Biochemist: A phenylalanine in a loop of ribosome-binding factor A, from Spirochaetales, stands out at the site this nanobody is modelled against.

The target sequence is: MGNFRLQKVEHQITQIVSELILKGEIKDHRVNSMLSISAVEVSRDLAYARIHISAFLKDRELGEAVEGLNSAAGFIQRQLGKRMRTRNTPKLTFVRDDGISKGFEVTQKLKELNVQQQEPGEDDPSGSDSHT

The starting binder is: QVQLVESGGGLVQAGGSLRLSCAASGITFSIPQMGWYRQAPGKERELVAGINLRGGSTYYADSVKGRFTISRDNAKNTVYLQMNSLKPEDTAVYYCAARGLYGGSGIYWGQGTQVTVSS

Structure prediction before any mutation:
Amino acid sequence: MGNFRLQKVEHQITQIVSELILKGEIKDHRVNSMLSISAVEVSRDLAYARIHISAFLKDRELGEAVEGLNSAAGFIQRQLGKRMRTRNTPKLTFVRDDGISKGFEVTQKLKELNVQQQEPGEDDPSGSDSHT
Amino acid sequence: QVQLVESGGGLVQAGGSLRLSCAASGITFSIPQMGWYRQAPGKERELVAGINLRGGSTYYADSVKGRFTISRDNAKNTVYLQMNSLKPEDTAVYYCAARGLYGGSGIYWGQGTQVTVSS
Repeated sequence: MGNFRLQKVEHQITQIVSELILKGEIKDHRVNSMLSISAVEVSRDLAYARIHISAFLKDRELGEAVEGLNSAAGFIQRQLGKRMRTRNTPKLTFVRDDGISKGFEVTQKLKELNVQQQEPGEDDPSGSDSHT
Repeated sequence: QVQLVESGGGLVQAGGSLRLSCAASGITFSIPQMGWYRQAPGKERELVAGINLRGGSTYYADSVKGRFTISRDNAKNTVYLQMNSLKPEDTAVYYCAARGLYGGSGIYWGQGTQVTVSS
């Protein structure tokens, strides 16, 4: 349960990868600045990281962007290694953040019950429990 | 918790314009992404427009390109949807949405505002 160490690593990955995306350093036409990182899950041995990608894009375009990020995963891993100053940099896998659909379903259900409470996709608070 | 307050919906004749607003409150840091979805009766929700508030990049559904413009006021955590040249097929409930908050992944939704475009 080295969750504090993992949370620090997850934060560093989030900052570095977000910067790469924003500055256009990932040279794949499917990757653009509409993308945002909503979660990073790092294995306890720091060998693997799963990065959840969120964007206001149609499903096909988001899927293509995730494919572009995975195609560039080696480059991104190398950039992490340089900036994190670690000898063991996680292998990266990018996945689509399904929270958009789940959050909408939750909000719609609350409206049907005449309850309008604005919460981030309620099914996501447990999705990266390495932080507990 | 994040609260989204929408305004600007209503009834308008075809060819007319409306401006929707959505203000986000209850947060201690900037929302990275905001946008608009719509849902017509009997249809599934569809993404209309989005904006990444950090870099200002925008997205538009093909059906609204050239007619709708999303814009932002980051100091107020507010986005706007200017809807011009409205058509009857734009009639729907429009939902403001916010997303991309780290650790709270998923999406925050507004309560929706009705836009009705008459012939």

What surrounds that ring?

Structural biologist: That is target F56, ringed by binder Q33, Y37, L47, A97, R99 and I107. Binder R45 and W109 meet target F104 on a helix, while CDR2 hydrogen-bonds to target S33 in a loop. All structures and binding outcomes here are computed, not measured. Numbering runs sequentially along each chain, without an antibody scheme.

Biochemist: Binder R54, in CDR2, grazes target S18. What does R54F do?

Structural biologist: It ranks lower than the start, which remains the working design. The mutant has no reliable pose, and such a faint original contact does not explain the loss.

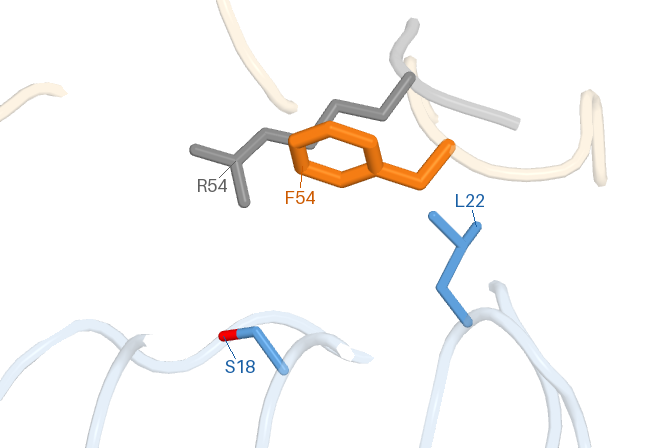
R54F is laid onto the earlier pose near target S18 and L22, with the old side chain gray, the new one orange and target residues blue. These views use one predicted model apiece and draw its polar contacts as dashes; only those that persist from model to model count as bonds in the text.

Biochemist: And M34A+G35L+G106A? Binder M34 and G35 brush target F56, and binder G106 skims target D97 and G99.

Structural biologist: That is far inferior by the score, with no dependable placement. Either glycine site may lack room for a side chain, or shrinking the methionine may disturb the nanobody's core.

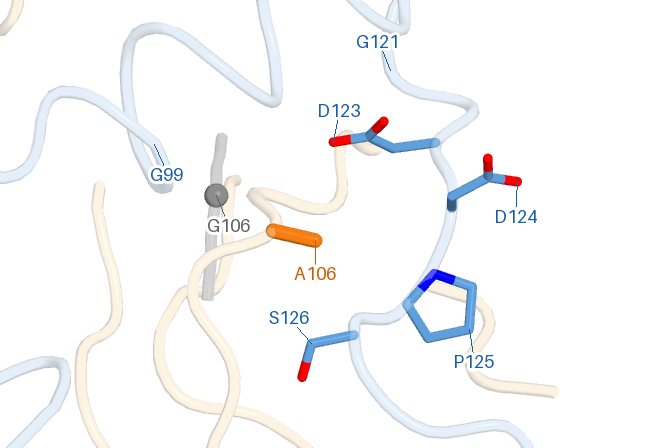
G106A is shown with target G99, G121 and D123 through S126.

Biochemist: What about P32Y+Q33L+S57E? Binder P32 just reaches target S36. Binder Q33 hydrogen-bonds to the backbone of target M34 and S54 and rests against S36 and F56. Binder S57 hydrogen-bonds to target S33 and contacts M34.

Structural biologist: It is predicted to strengthen binding and becomes the working design. The pose shifts: binder L33 lies against target M34 and F56, binder E57 hydrogen-bonds to both backbone and side chain of target S33, and binder Y32 has no consistent partner. Binder Y95 also gains target F104, while binder R99 loses target A55. Leucine plausibly suits its greasy neighbours, but no substitution can take the credit alone.

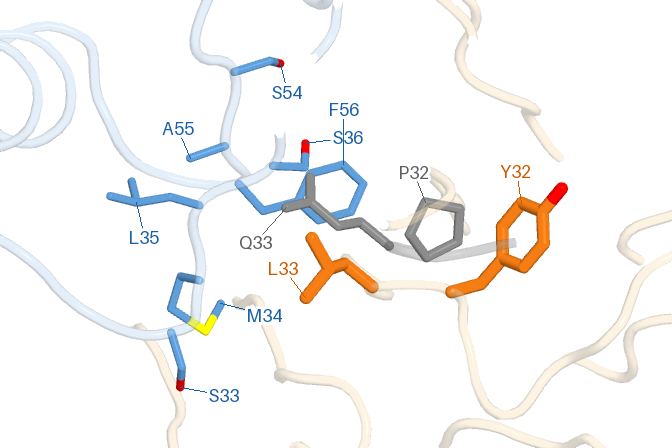
Q33L and P32Y are shown with target S33 through S36 and S54 through F56.

Biochemist: How does I51M+G104T+S105H fare? The old contacts are faint: binder I51 with target M34, binder G104 with target I37 and S38, and binder S105 with target S38.

Structural biologist: It ranks far below the working design, and its pose is uncertain. This stretch of CDR3 may need small residues, though the CDR2 change could also be responsible.

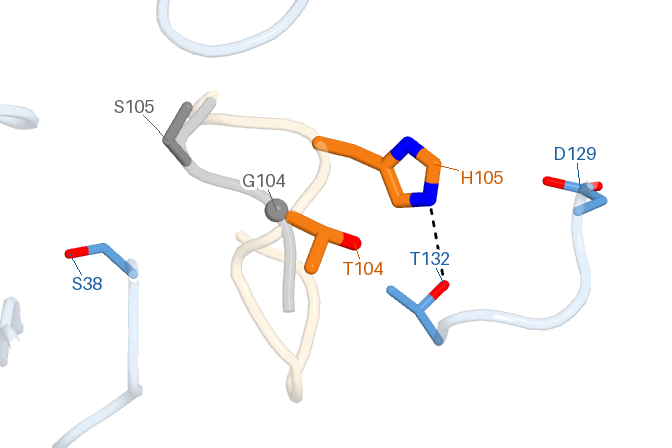
G104T and S105H appear with target S38, D129 and T132.

Biochemist: Binder Y102 leans on the target helix at Q15 and S18. What happens with Y102P?

Structural biologist: It is predicted to impair binding greatly, and no convincing complex emerges. Proline removes the aromatic surface and restricts the backbone, so both packing and CDR3 shape probably suffer.

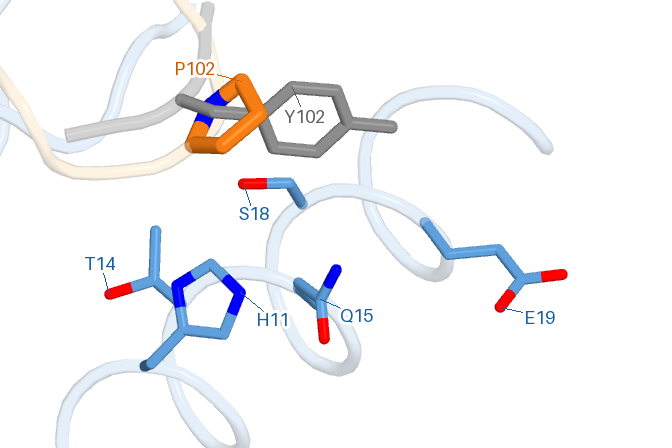
Y102P is shown beside target H11, T14, Q15, S18 and E19.

Biochemist: N52V+L53V+Y102N replaces that same tyrosine, along with binder N52, which hydrogen-bonds to target S33, and binder L53, which grazes target L22. The result?

Structural biologist: It ranks far worse, with no settled pose. Valine's side chain cannot hydrogen-bond, and asparagine offers less packing surface than tyrosine. Either loss could matter.

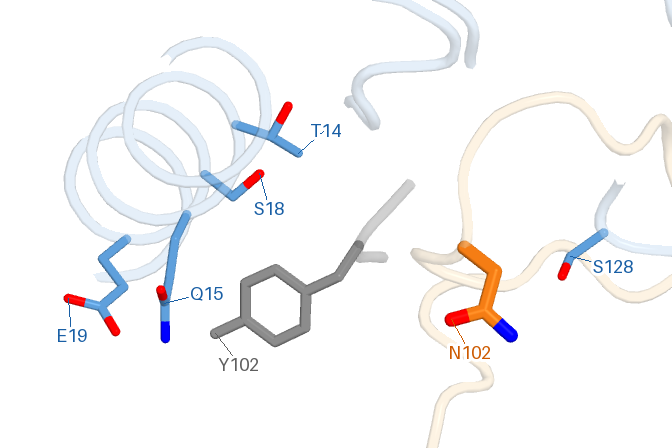
Y102N is overlaid on the earlier pose with target T14, Q15, S18 and E19.

Biochemist: And I51Y+E57Y+L101H? Binder I51 brushes target M34, binder E57 bonds to target S33, and binder L101 lightly meets target S18, L22 and L35 through I37.

Structural biologist: Predicted binding weakens sharply, and the binder cannot be placed reliably. Losing glutamate's hydrogen bonds is one possible cause, and crowding by the new rings is another.

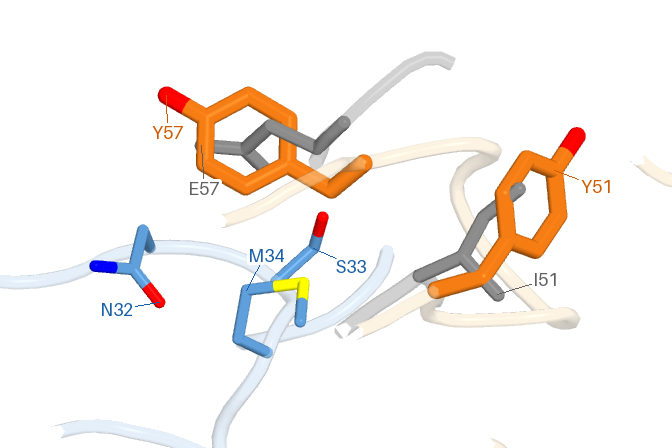
E57Y and I51Y are laid onto the earlier pose beside target N32, S33 and M34.

Biochemist: What of G35D+L53F+G104H? Those binder residues only skim the target, at F56, at L22, and at I37 and S38, respectively.

Structural biologist: The mutant is far inferior by the score and lacks a trustworthy pose. A charge near the hydrophobic cluster around target F56 could be costly, as could the added bulk in the loops.

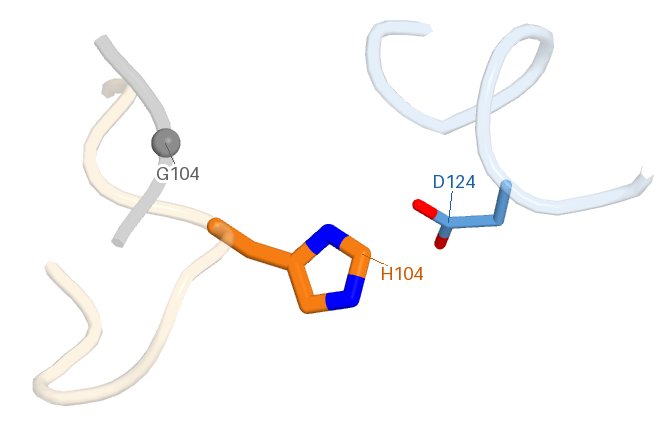
G104H is shown with target D124.

Biochemist: Suppose binder I51, with its light touch on target M34, changes alone, as I51L?

Structural biologist: That ranks lower. Leucine keeps the light touch, but the pose shifts. Among other changes, binder Y59 trades target K58 for M34, binder R99 trades target S54 for S36, and binder A97 loses target F56. Isoleucine's shape may help position the residues that do the contacting.

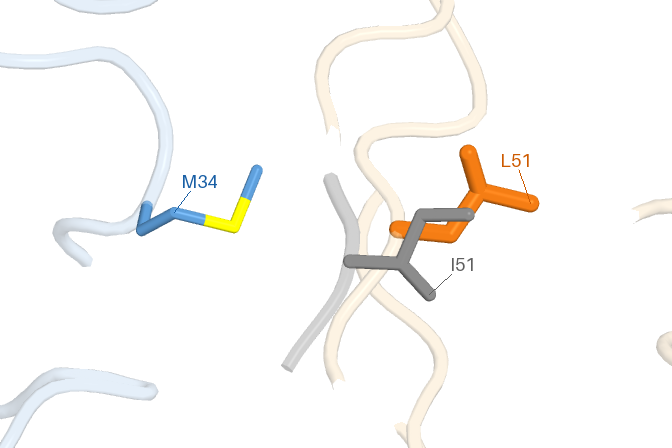
I51L is shown next to target M34.

Biochemist: Binder L101 sits loosely by target S18, L22 and L35 through I37. How does L101R compare?

Structural biologist: It is predicted to weaken binding. Arginine stays loosely engaged, just reaching target E19. Binder E57 gains contact with target N32, and the backbone of binder G100 bonds to target S36, so the contacts do not readily explain the decline.

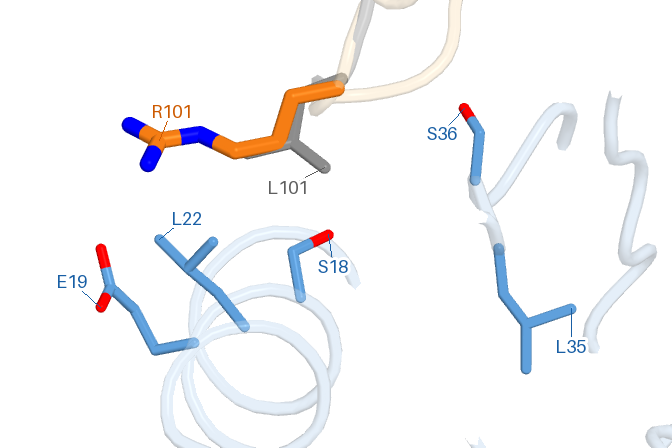
L101R appears among target S18, E19, L22, L35 and S36.

Biochemist: And L33V+N52H+E57S? Binder L33 rests on target M34 and F56, while binder N52 and E57 hydrogen-bond to target S33.

Structural biologist: It ranks much lower, with the pose unresolved. Valine may be too short for the hydrophobic patch, and histidine may fit poorly beside target S33. Serine made a hydrogen bond there in the starting design, so it is at least compatible.

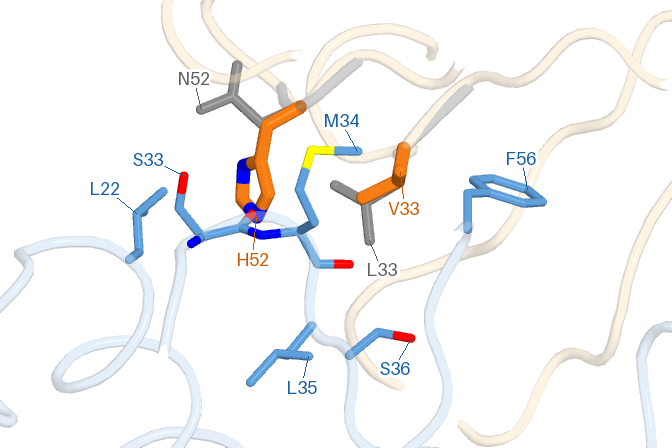
N52H and L33V are overlaid on the earlier pose with target L22, S33 through S36 and F56.

Biochemist: Binder Y59 lies across target L57, K58 and E61, while binder I51 and L53 graze target M34 and L22. What does I51F+L53G+Y59I do?

Structural biologist: It is predicted to impair binding severely, leaving no credible placement. Isoleucine may not cover the surface tyrosine does, and the other substitutions could reshape CDR2.

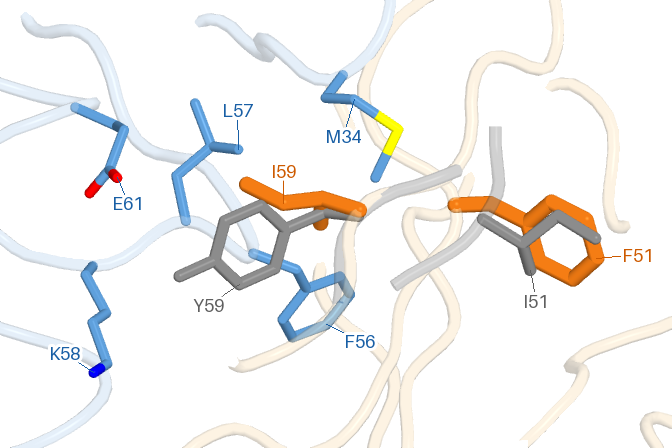
Y59I and I51F are laid onto the earlier pose with target M34, F56, L57, K58 and E61.

Biochemist: Binder R99 sits against target S54 and F56. What about R99L?

Structural biologist: It ranks higher and is carried forward. Leucine contacts target S36, S54, A55 and F56. Binder L33 and N52 gain packing against target L35 and S33, respectively, and the backbone of binder G100 bonds to target S36. Arginine has no hydrogen bond to the target in the preceding design, so a compact, uncharged side chain probably suits this spot better.

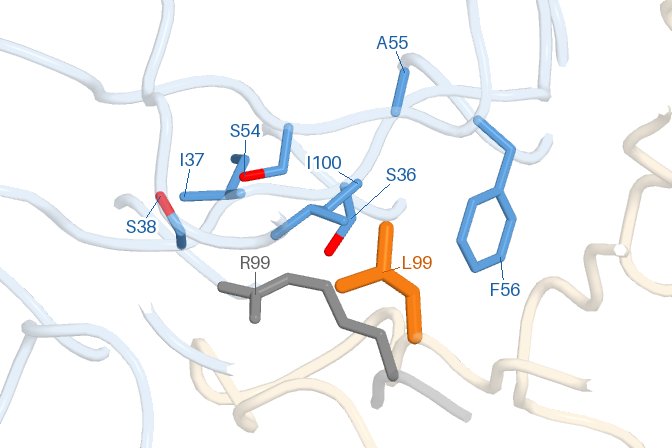
R99L is shown with target S36 through S38, S54 through F56 and I100.

Biochemist: Then G50D+L53F+L99F? Binder G50 skims target M34 and F56, binder L53 now rests on target L22, and binder L99 has the contacts you just gave.

Structural biologist: That is far inferior to the new working design by the score, with no clear pose. Phenylalanine may overfill either leucine's space, or aspartate may bring charge too close to the hydrophobic patch.

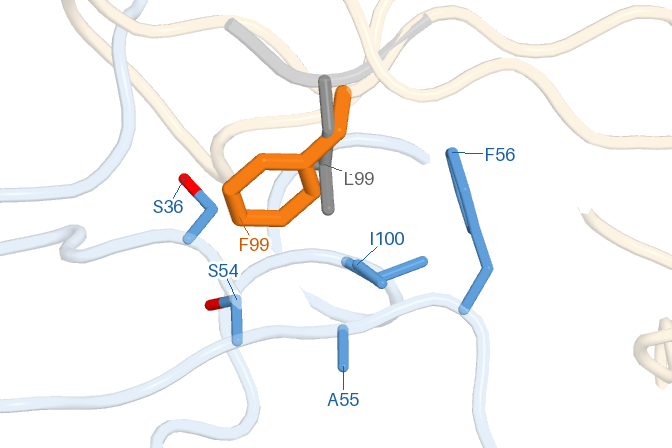
L99F is overlaid on the earlier pose with target S36, S54, A55, F56 and I100.

Biochemist: Binder I51 still only brushes target M34. How does I51L fare in this background?

Structural biologist: It ranks far worse, though that faint contact persists. Binder N52 takes over from E57 in bonding to the backbone of target S33, and binder R54 replaces L53 against target L22. This again suggests that isoleucine acts indirectly, by supporting CDR2.

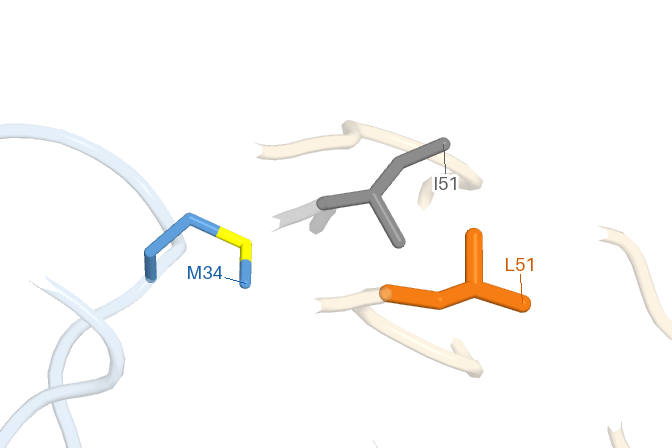
I51L is drawn beside target M34.

Biochemist: And M34V+I51F+Y59D? Binder M34 grazes target F56, binder I51 grazes target M34, and binder Y59 covers target L57, K58 and E61.

Structural biologist: Binding is predicted to weaken greatly. Binder V34 and F51 keep the faint contacts, but binder D59 gives up the tyrosine's packing and merely skims target M34. Despite some gains elsewhere, binder L53 loses target L22 and binder Y102 loses target S18. The missing ring is a plausible contributor, though its effect is not isolated.

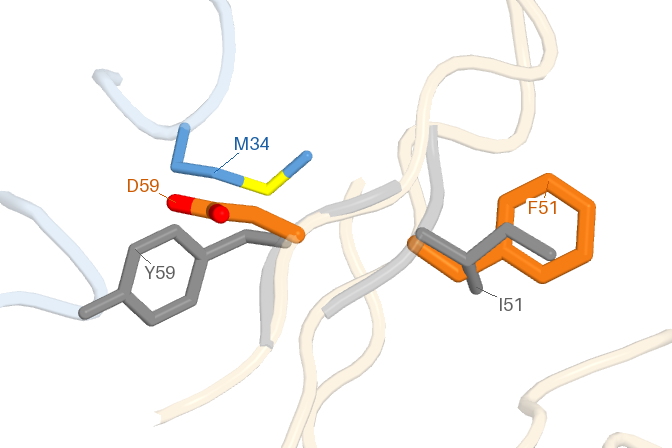
Y59D and I51F appear with target M34, with the old binder laid onto the new pose.

Biochemist: Binder G100 hydrogen-bonds through its backbone to target S36. What does G100R do?

Structural biologist: It is predicted to improve binding and becomes the working design. The backbone bond stays. Binder Q1 gains target Q116, and binder V2 gains a backbone bond with target Q117 and contact with Q118, while binder L33 and N52 lose their packing on target L35 and S33. Arginine might favor the target's acidic tail, but no direct side-chain contact establishes that.

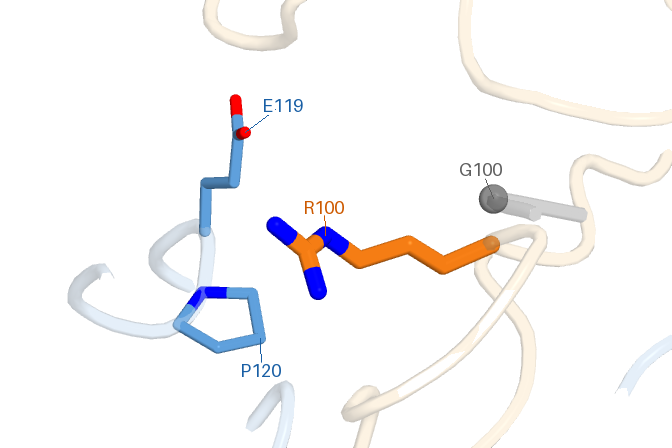
G100R is shown with target E119 and P120.

Biochemist: Which design comes out best overall?

Structural biologist: The one carrying P32Y+Q33L+S57E+R99L+G100R. It ranks far higher than the start, and its interface is predicted with confidence.

Its sequence is: QVQLVESGGGLVQAGGSLRLSCAASGITFSIYLMGWYRQAPGKERELVAGINLRGGETYYADSVKGRFTISRDNAKNTVYLQMNSLKPEDTAVYYCAALRLYGGSGIYWGQGTQVTVSS

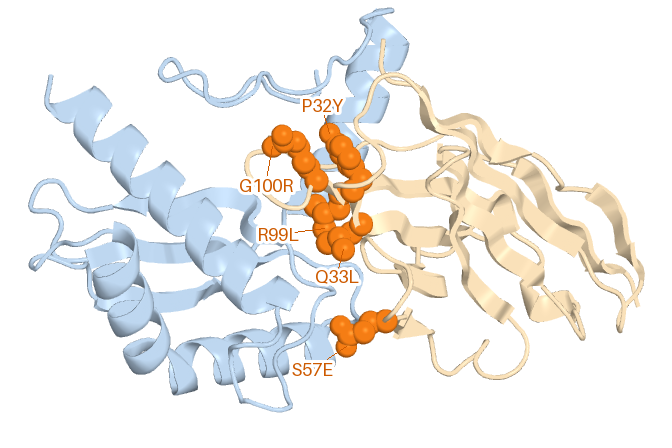
The whole final complex shows the target in pale blue and the binder in pale orange, with side chains that differ from the start as orange spheres.

Biochemist: So what does this target want from a binder?

Structural biologist: The predictions favor a hydrophobic enclosure for target F56, built from binder L33, Y37, L47, A97, L99 and I107. Of these, leucine at 99 has the support of a single substitution. Binder R45, Y95 and W109 cover target F104, and tyrosines flank the site, with binder Y59 on target L57, K58 and E61 and binder Y102 on target T14 and Q15.

They also favor hydrogen-bonding side chains, binder N52 and E57, facing target S33, and a CDR3 backbone that bonds to the target strand at S36 and I37. Arginine is preferred to glycine at binder 100, in a model where binder V2, Y32 and Y108 help hold the target's tail.

They argue against replacing binder I51, even with leucine, and against R54F, L101R and Y102P. Less certainly, because those substitutions come in groups, they disfavor aspartate near target F56, added bulk at binder G35, G50, G104 and G106, and loss of the ring at binder Y59.